Student: The target is a DUF305 domain-containing protein from Actinomycetes: MTFAQGMIPHHQQAIEMTDMLLGKQSIDPEVISLANEIKNAQGPEIEQMQGWLQEWGASSSPAPAPTGAAMPGHDMPGHQMPSGDMGDMPGMGSGDHGMMSEVDMAALQNAQGAEASRLFLTQMIAHHKGAIMMAQEEIEIGQFPAAVEMARNIVSSQQAEIDTMQGMLNK

The starting nanobody, numbered sequentially, is: QVQLQESGGGLVQPGGSLRLSCAASGDISSIIIMGWYRQSPGKQRELVATILGDDFTYHVYSVKGRFTISRENAKNAWYLQMNSLKPEDTGVYYCHALLLSARISWGQGTQVTVSS

This is the structural model for those sequences.
């Protein structure tokens, strides 16, 4: 359950990153080919995980909103930011599994040409490393055989993609 | 195919430090994640820290800033530096490795006891 809940938004961001790159001008054809391979692999995995959550009913109980009575709408300081410090807690889909921040995504959106290619590869390597770490947790503790099998496939395929992307950066 | 051996556990006072070591043998090139788990009395085994490749690390919140995972490729070894130890850190610590085959290898465990 927690694997699919964390990995779906993780995969969705990877597809967003590939779409940003694929919409740019003057991108190295090898990087375009890689971006398409990543998108084509992760789309079906998202659909499969969404199907599992639907069958399990896990998406039917999102965390309830806070009571709201303790937070009047006009008392907030203008400098308070939402806390991301909970990313290390159980259910660790927030913040730090190689996910790109809003600043990171804006940087990719605005980059062009060779700069965009290198930024995409650098960001996607970190993103893939996060996915492999999440998959390891599912392999160890997961009780649903199909999810464990997907996690094993993610380890193998995304490590191979990391090696490929690192090779592209080193040329 | 990969064998793991922990060392470095022991008894230490609160606020003290220990350094755990994990030595690997066998098919070393197949290892992609190295990590440490612990099992406290009466609890399930929990992740403490992992490292992927040379420098992509994760530490669970309760040890962040106090524990540091590192690796030494020349010795096929990984370390957990544990500083500012608390009684809550007491447990059996296991090193583990995730392999390219997506299998996990475990060490036998080393006891860490934090007690005044």
């Amino acid at each position: 359950m927690t694997f699919a809940q964390g990995m779906i938004p993780h995969h969705q961001q990877a597809i967003e990153m590939t779409d940003m790159l694929l919409g740019k001008q003057s991108i190295d054809p090898e990087v375009i080919s890689l971006a398409n391979e990543i998108k084509n692999a992760q789309g079906p995995e998202i659909e499969q995980m969404q199907g599992w959550l639907q069958e399990w009913g896990a998406s039917s109980s999102p965390a309830p909103a806070p009571t709201g009575a303790a937070m009047p709408g006009h008392d907030m300081p203008g400098h308070q930011m939402p806390s991301g410090d909970m990313g290390d807690m159980p259910g660790m889909g927030s913040g730090d599994h190689g996910m790109m921040s809003e600043v990171d995504m804006a940087a990719l959106q605005n980059a062009q040409g060779a700069e965009a290619s290198r930024l995409f590869l650098t960001q996607m390597i970190a993103h893939h490393k996060g996915a492999i770490m999440m998959a390891q947790e599912e392999i160890e503790i997961g009780q649903f055989p199909a999810a464990v099998e997907m996690a094993r496939n993610i380890v193998s395929s995304q490590q191979a993609e990391i090696d490929t992307m690192q090779g592209m950066l080193n040329k | 195919q990969v064998q793991l051996q922990e060392s470095g556990g022991g008894l230490v006072q609160p606020g003290g430090s220990l350094r755990l070591s994990c030595a690997a043998s066998g098919d070393i090139s197949s290892i992609i994640i190295m990590g440490w788990y612990r099992q406290s009395p009466g609890k399930q085994r929990e992740l403490v820290a992992t490292i992927l490749g040379d420098d992509f690390t994760y530490h669970v919140y309760s040890v962040k800033g106090r524990f540091t995972i590192s690796r030494e490729n020349a010795k096929n070894a990984w370390y957990l530096q544990m500083n500012s130890l608390k009684p809550e850190d007491t447990g059996v610590y296991y090193c583990h490795a995730l392999l390219l085959s997506a299998r996990i290898s475990w060490g036998q465990g080393t006891q860490v006891t934090v007690s005044s």

All structures and changes in binding here are computed, not measured.

The first mutant is I33N/L99D. The binder's Ile33, in CDR1, packs against target Ile132, Met133 and Gln136, while Leu99, in CDR3, grazes target Val155. Does predicted binding improve?

Tutor: No, it declines sharply, and no reliable pose emerges. Both substitutions make hydrophobic side chains polar, which may be costly, but their effects cannot be separated.

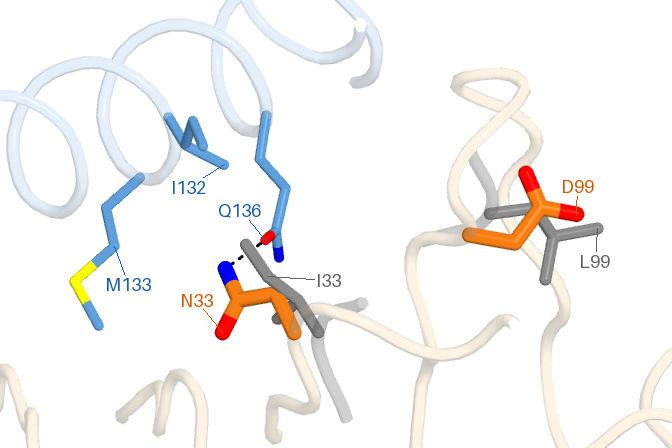
I33N/L99D near target Ile132, Met133 and Gln136, with old side chains gray, new ones orange and target residues blue. In every panel, a dashed line is a polar contact in that particular model; some don't hold up in repeat predictions, and the text doesn't count them.

Student: In T50S/I104Y, CDR2's Thr50 brushes target Met133 and Gln136, and CDR3's Ile104 rests on target Glu140. Is this predicted to be the better binder?

Tutor: No, far worse, with no dependable pose. Tyrosine may be too bulky there, or Thr50's methyl may support the loop.

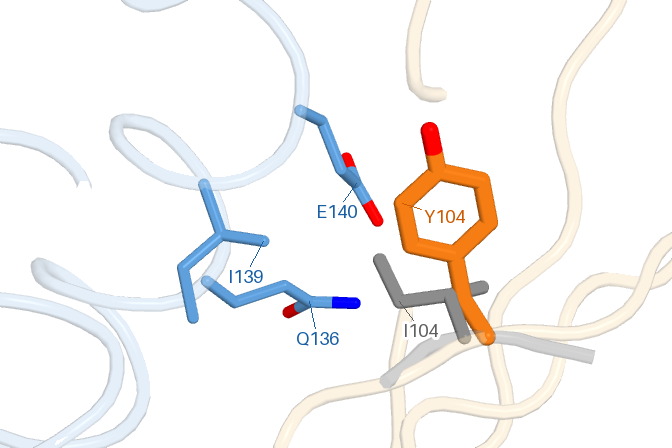
I104Y with target Gln136, Ile139 and Glu140.

Student: Next is L52F. Leu52, in CDR2, packs against target Lys129, Ile132 and Met133. True or false: the mutant is predicted to bind less tightly.

Tutor: False; it is predicted to bind more tightly and becomes the incumbent. Phe52 keeps the Lys129 and Met133 contacts. As the pose shifts, binder Asp54 forms a salt bridge with Lys129 and binder Tyr58 reaches Met133, though Ile33 loses some packing. The flat ring probably suits those long, flexible target side chains.

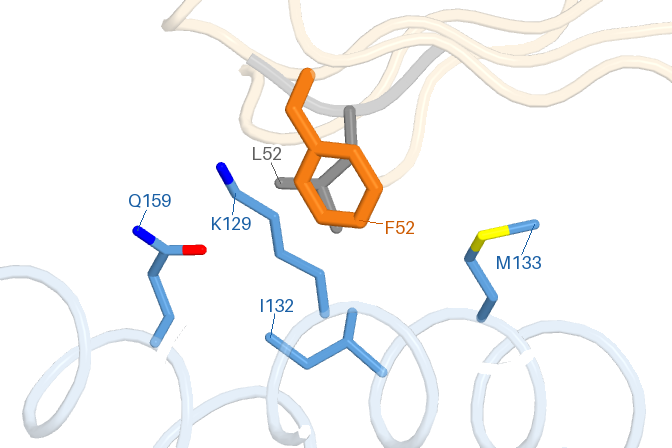
L52F with target Lys129, Ile132 and Met133.

Student: Ile33 now packs only on target Ile132, and Phe52 on Lys129 and Met133. Would you estimate that I33L/F52L strengthens, weakens or preserves binding?

Tutor: Weakens, by this estimate. Leu33 meets target Met133 and Gln136, and Leu52 meets Lys129 and Ile132. Asp54's salt bridge disappears, as does binder Leu100's packing on target Gln159. Undoing the earlier gain at 52 could account for the decline.

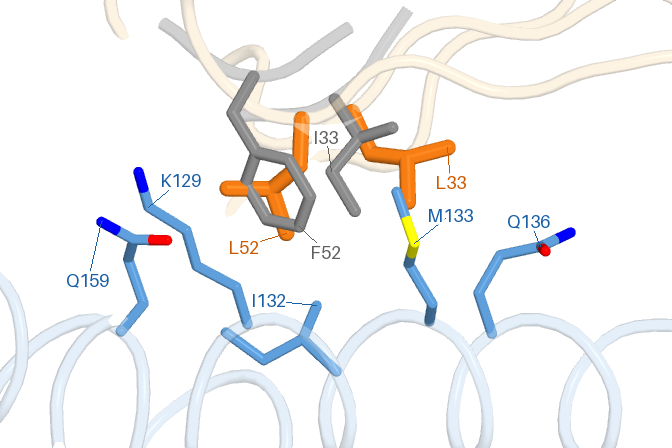
I33L/F52L with target Lys129, Ile132, Met133 and Gln136.

Student: CDR1's Ile32 lies against target Gln159. Does I32H leave predicted affinity intact?

Tutor: No, it drops steeply, and no pose is trustworthy. A polar ring may replace isoleucine's branched hydrocarbon poorly, either against the target or within the loop.

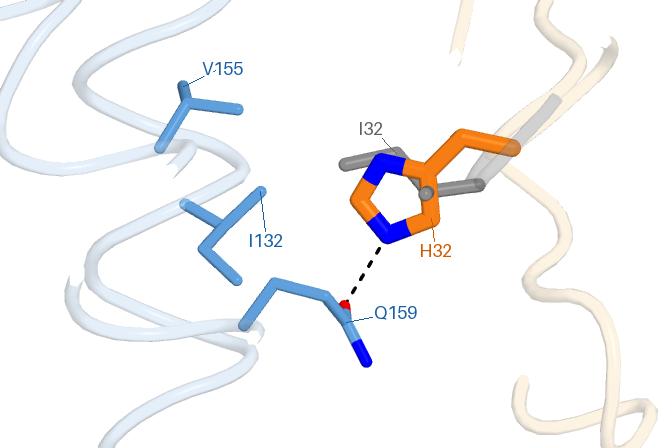
I32H with target Ile132, Val155 and Gln159.

Student: In CDR3, Leu100 packs on target Gln159 and makes a backbone hydrogen bond to Ser156, while Arg103 skims target Arg152. Tell me plainly whether L100R/R103P helps or harms predicted binding.

Tutor: It harms it greatly. Arg100 keeps the hydrogen bond and adds a salt bridge to target Asp163, and Pro103 still skims Arg152, but binder Ala102 leaves target Val155. Proline's rigid backbone may distort the loop, though neither substitution is isolated.

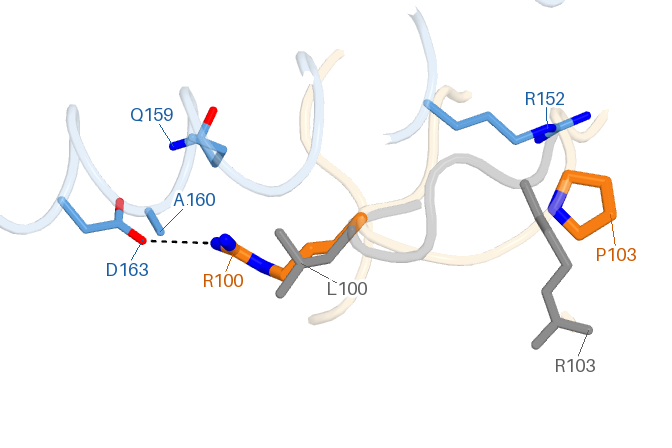
L100R/R103P with target Arg152, Gln159 and Asp163.

Student: F52L/S101T changes Phe52, on target Lys129 and Met133, and CDR3's Ser101, which has no lasting contact. Does predicted binding improve on the incumbent's?

Tutor: No, it declines markedly. Leu52 regains its original partners, but Asp54's salt bridge and Tyr58's packing go. Losing the ring probably contributes. Thr101 has no lasting contact either, so contacts cannot explain any further cost.

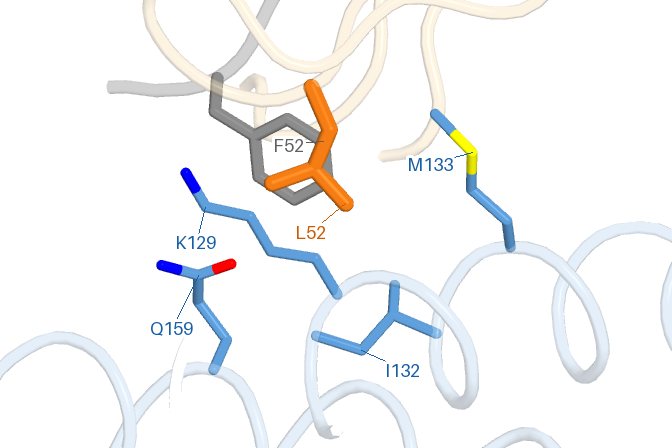
F52L with target Lys129, Ile132 and Met133.

Student: What about F52V alone, at that same Lys129 and Met133 patch? Is it the better binder in the predictions?

Tutor: No, much worse. Val52 touches both target residues, yet the pose moves, breaking Asp54's salt bridge and Leu100's hydrogen bond to target Ser156. Valine, like leucine, seems too small to hold the arrangement phenylalanine supports.

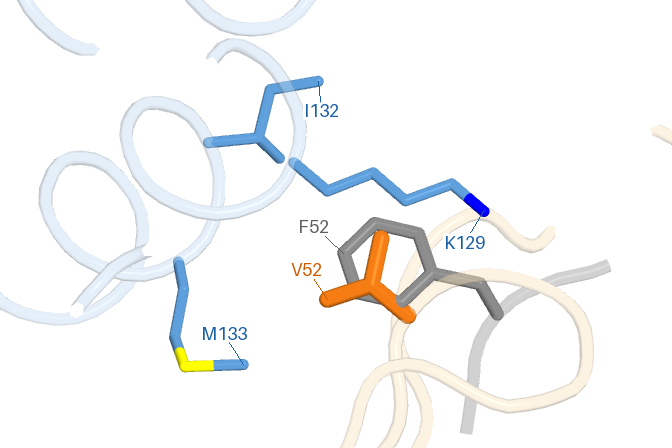
F52V with target Lys129, Ile132 and Met133.

Student: I33N/F52L replaces Ile33, on target Ile132, and Phe52, on Lys129 and Met133. True or false: modelled binding is weaker than the incumbent's.

Tutor: True, far weaker. Asn33 hydrogen-bonds to target Gln136 while binder Tyr37 stops doing so. Leu52 sits on Lys129 and Ile132, and both Asp54's salt bridge and Leu100's packing vanish. One hydrogen bond traded for another apparently cannot offset those losses.

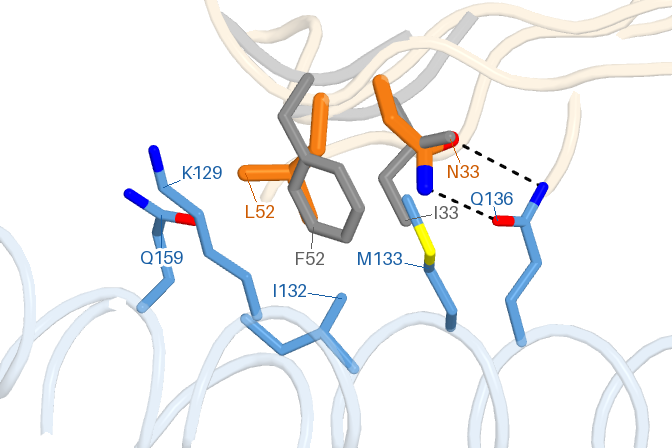
I33N/F52L with target Lys129, Ile132 and Gln136, the old binder laid onto the new pose.

Student: Now I33N/L100R. Ile33 touches target Ile132, and Leu100 contacts Ser156 and Gln159. By your estimate, is binding strengthened, weakened or preserved?

Tutor: Strengthened, by this estimate, making this the incumbent. Asn33 again takes over Tyr37's hydrogen bond to target Gln136, while Phe52 picks up Ile132. Arg100 keeps the backbone bond to Ser156 and pairs with target Asp163.

Both substitutions appeared in losing mutants, so their company matters. Here Phe52 may cover the hydrophobic surface Ile33 vacates, and CDR3 has neither Asp99 nor Pro103. Neither substitution can take sole credit.

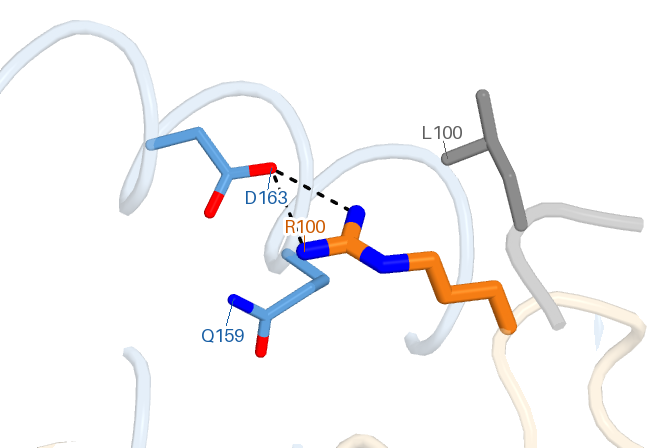
L100R with target Gln159 and Asp163.

Student: CDR2's Phe56 packs on target Lys129. CDR3's Ala102 packs on target Arg152 and Val155, with a backbone hydrogen bond to Arg152. Does expected affinity survive F56E/A102Y?

Tutor: No, it falls a long way. Glu56 touches target Ala126 and forms a salt bridge with Lys129, while Tyr102 lies on Val155 and Ser156, without the Arg152 contacts. Tyrosine may displace the loop, and an exposed salt bridge may not repay lost aromatic packing.

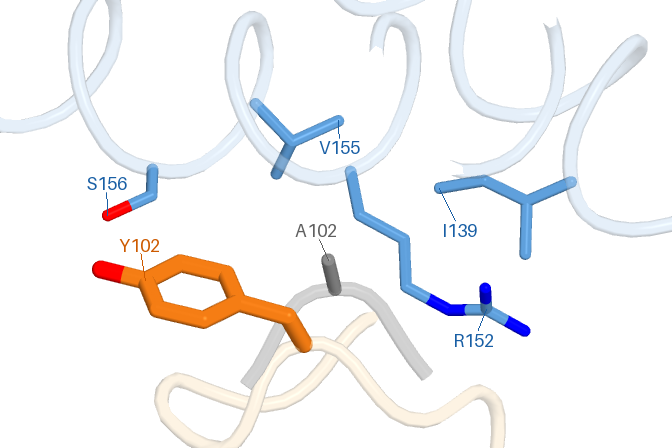
A102Y with target Arg152, Val155 and Ser156.

Student: CDR2's Thr57 makes no persistent contact. Is T57Y predicted to help or harm?

Tutor: To harm. Tyr57 reaches target Met86 and binder Phe56 gains packing, but the shifted pose loses Asp54's salt bridge. The new contact seems to draw CDR2 away from a better position.

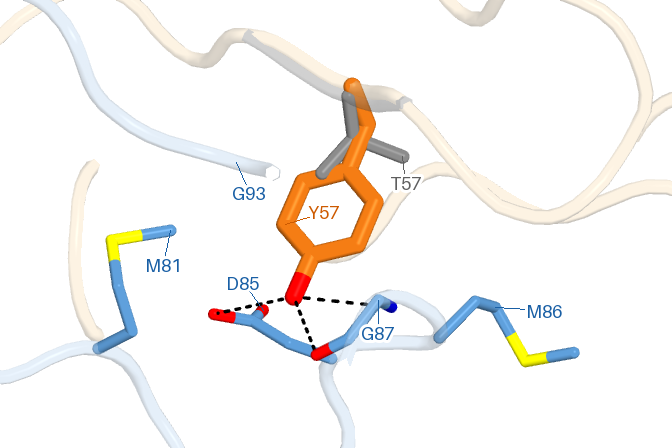
T57Y with target Met81, Asp85 and Met86, the old binder laid onto the new pose.

Student: CDR3's Leu98 packs against target Gln136 and Val155. Compared with the incumbent, does L98I improve computed binding?

Tutor: No, it declines. Ile98 keeps both partners, and binder Lys64 gains a salt bridge with target Asp85, but binder His96 loses its hydrogen bond to Gln136. Branching nearer the backbone may disturb a close fit.

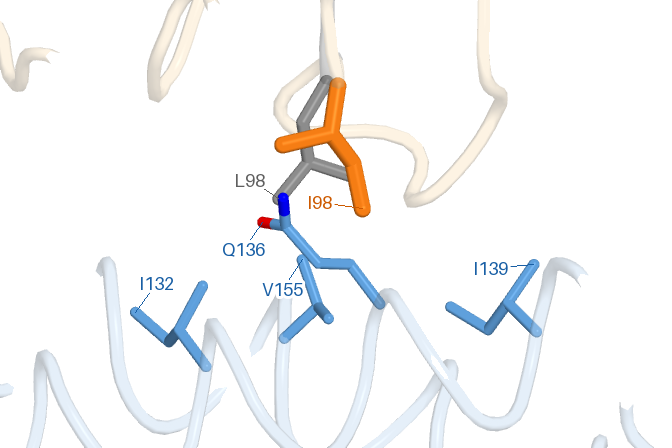
L98I with target Ile132, Gln136 and Val155.

Student: And L98F, replacing that same leucine against Gln136 and Val155? Is it predicted to bind better?

Tutor: No, considerably worse. Phe98 adds target Ile132 and Ile139 to its partners, but binder Phe52 loses Ile132 and Ala102 loses Val155. The ring probably crowds its neighbours, suggesting that both size and shape matter here.

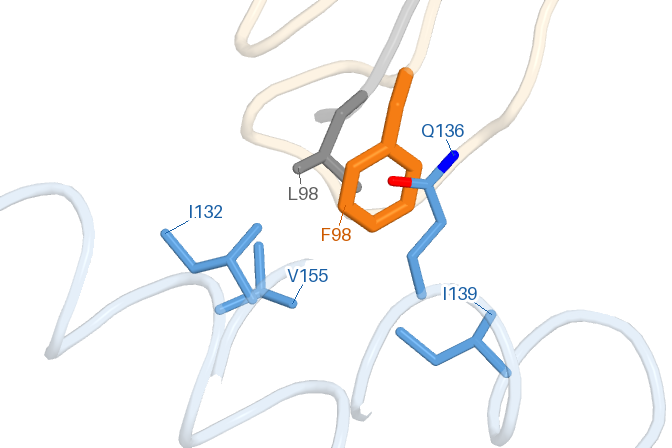
L98F with target Ile132, Gln136, Ile139 and Val155.

Student: Ile32 packs on target Gln159, and Asn33 hydrogen-bonds to target Gln136. True or false: I32Q/N33Y is expected to bind less tightly.

Tutor: True, much less tightly, with no credible pose. Glutamine may share histidine's difficulty as a polar replacement at 32, or tyrosine may overfill position 33.

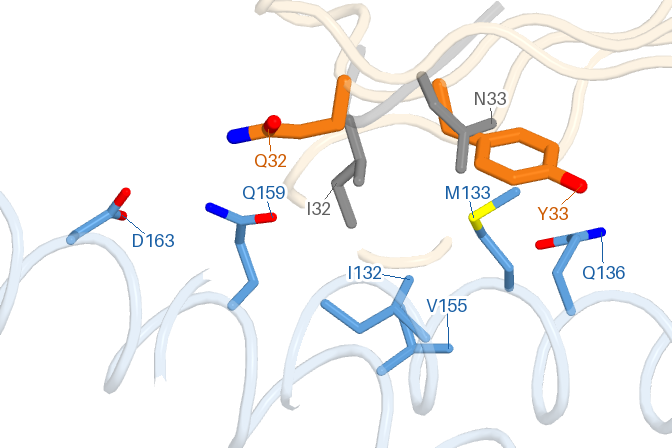
I32Q/N33Y with target Ile132, Gln136 and Gln159.

Student: Which design comes out best overall?

Tutor: The one carrying I33N/L52F/L100R, which has a confidently modelled interface and is predicted to bind far better than the start: QVQLQESGGGLVQPGGSLRLSCAASGDISSIINMGWYRQSPGKQRELVATIFGDDFTYHVYSVKGRFTISRENAKNAWYLQMNSLKPEDTGVYYCHALLRSARISWGQGTQVTVSS

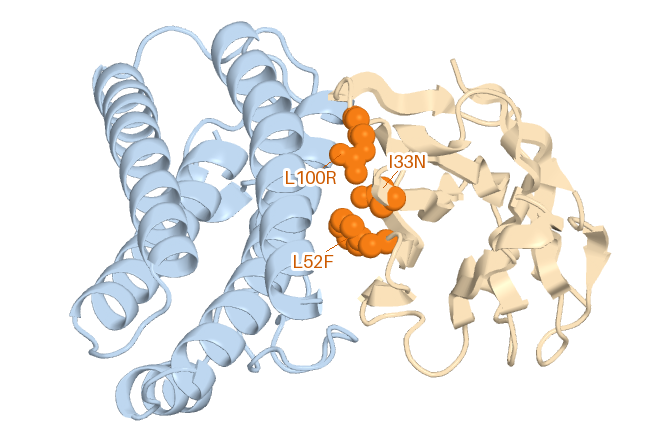
The final complex, target pale blue and binder pale orange, with side chains that differ from the start as orange spheres.

Student: What does this target want from a binder?

Tutor: The predictions favor close packing on its helices, supported by polar contacts. They prefer phenylalanine at binder position 52, over target Lys129, Ile132 and Met133, flanked by Phe56, Tyr58 and Asp54's salt bridge. At 98 they prefer leucine, against target Gln136 and Val155, and at 32 isoleucine, against Gln159.

Asn33 and Arg100 are favored together alongside Phe52: the amide joins binder His96 in hydrogen-bonding to target Gln136, and the positive charge meets Asp163. The best model also keeps small Ala102 against target Arg152, and hydrophobic Ile104 and Trp106 against Glu140.

The predictions disfavor smaller side chains at 52, isoleucine or phenylalanine at 98, histidine at 32 and tyrosine at 57. Asp99, Pro103 and tyrosine at 33, 102 or 104 are suspect, though seen only in pairs. Above all, avoid gaining a contact at the expense of those that hold the pose.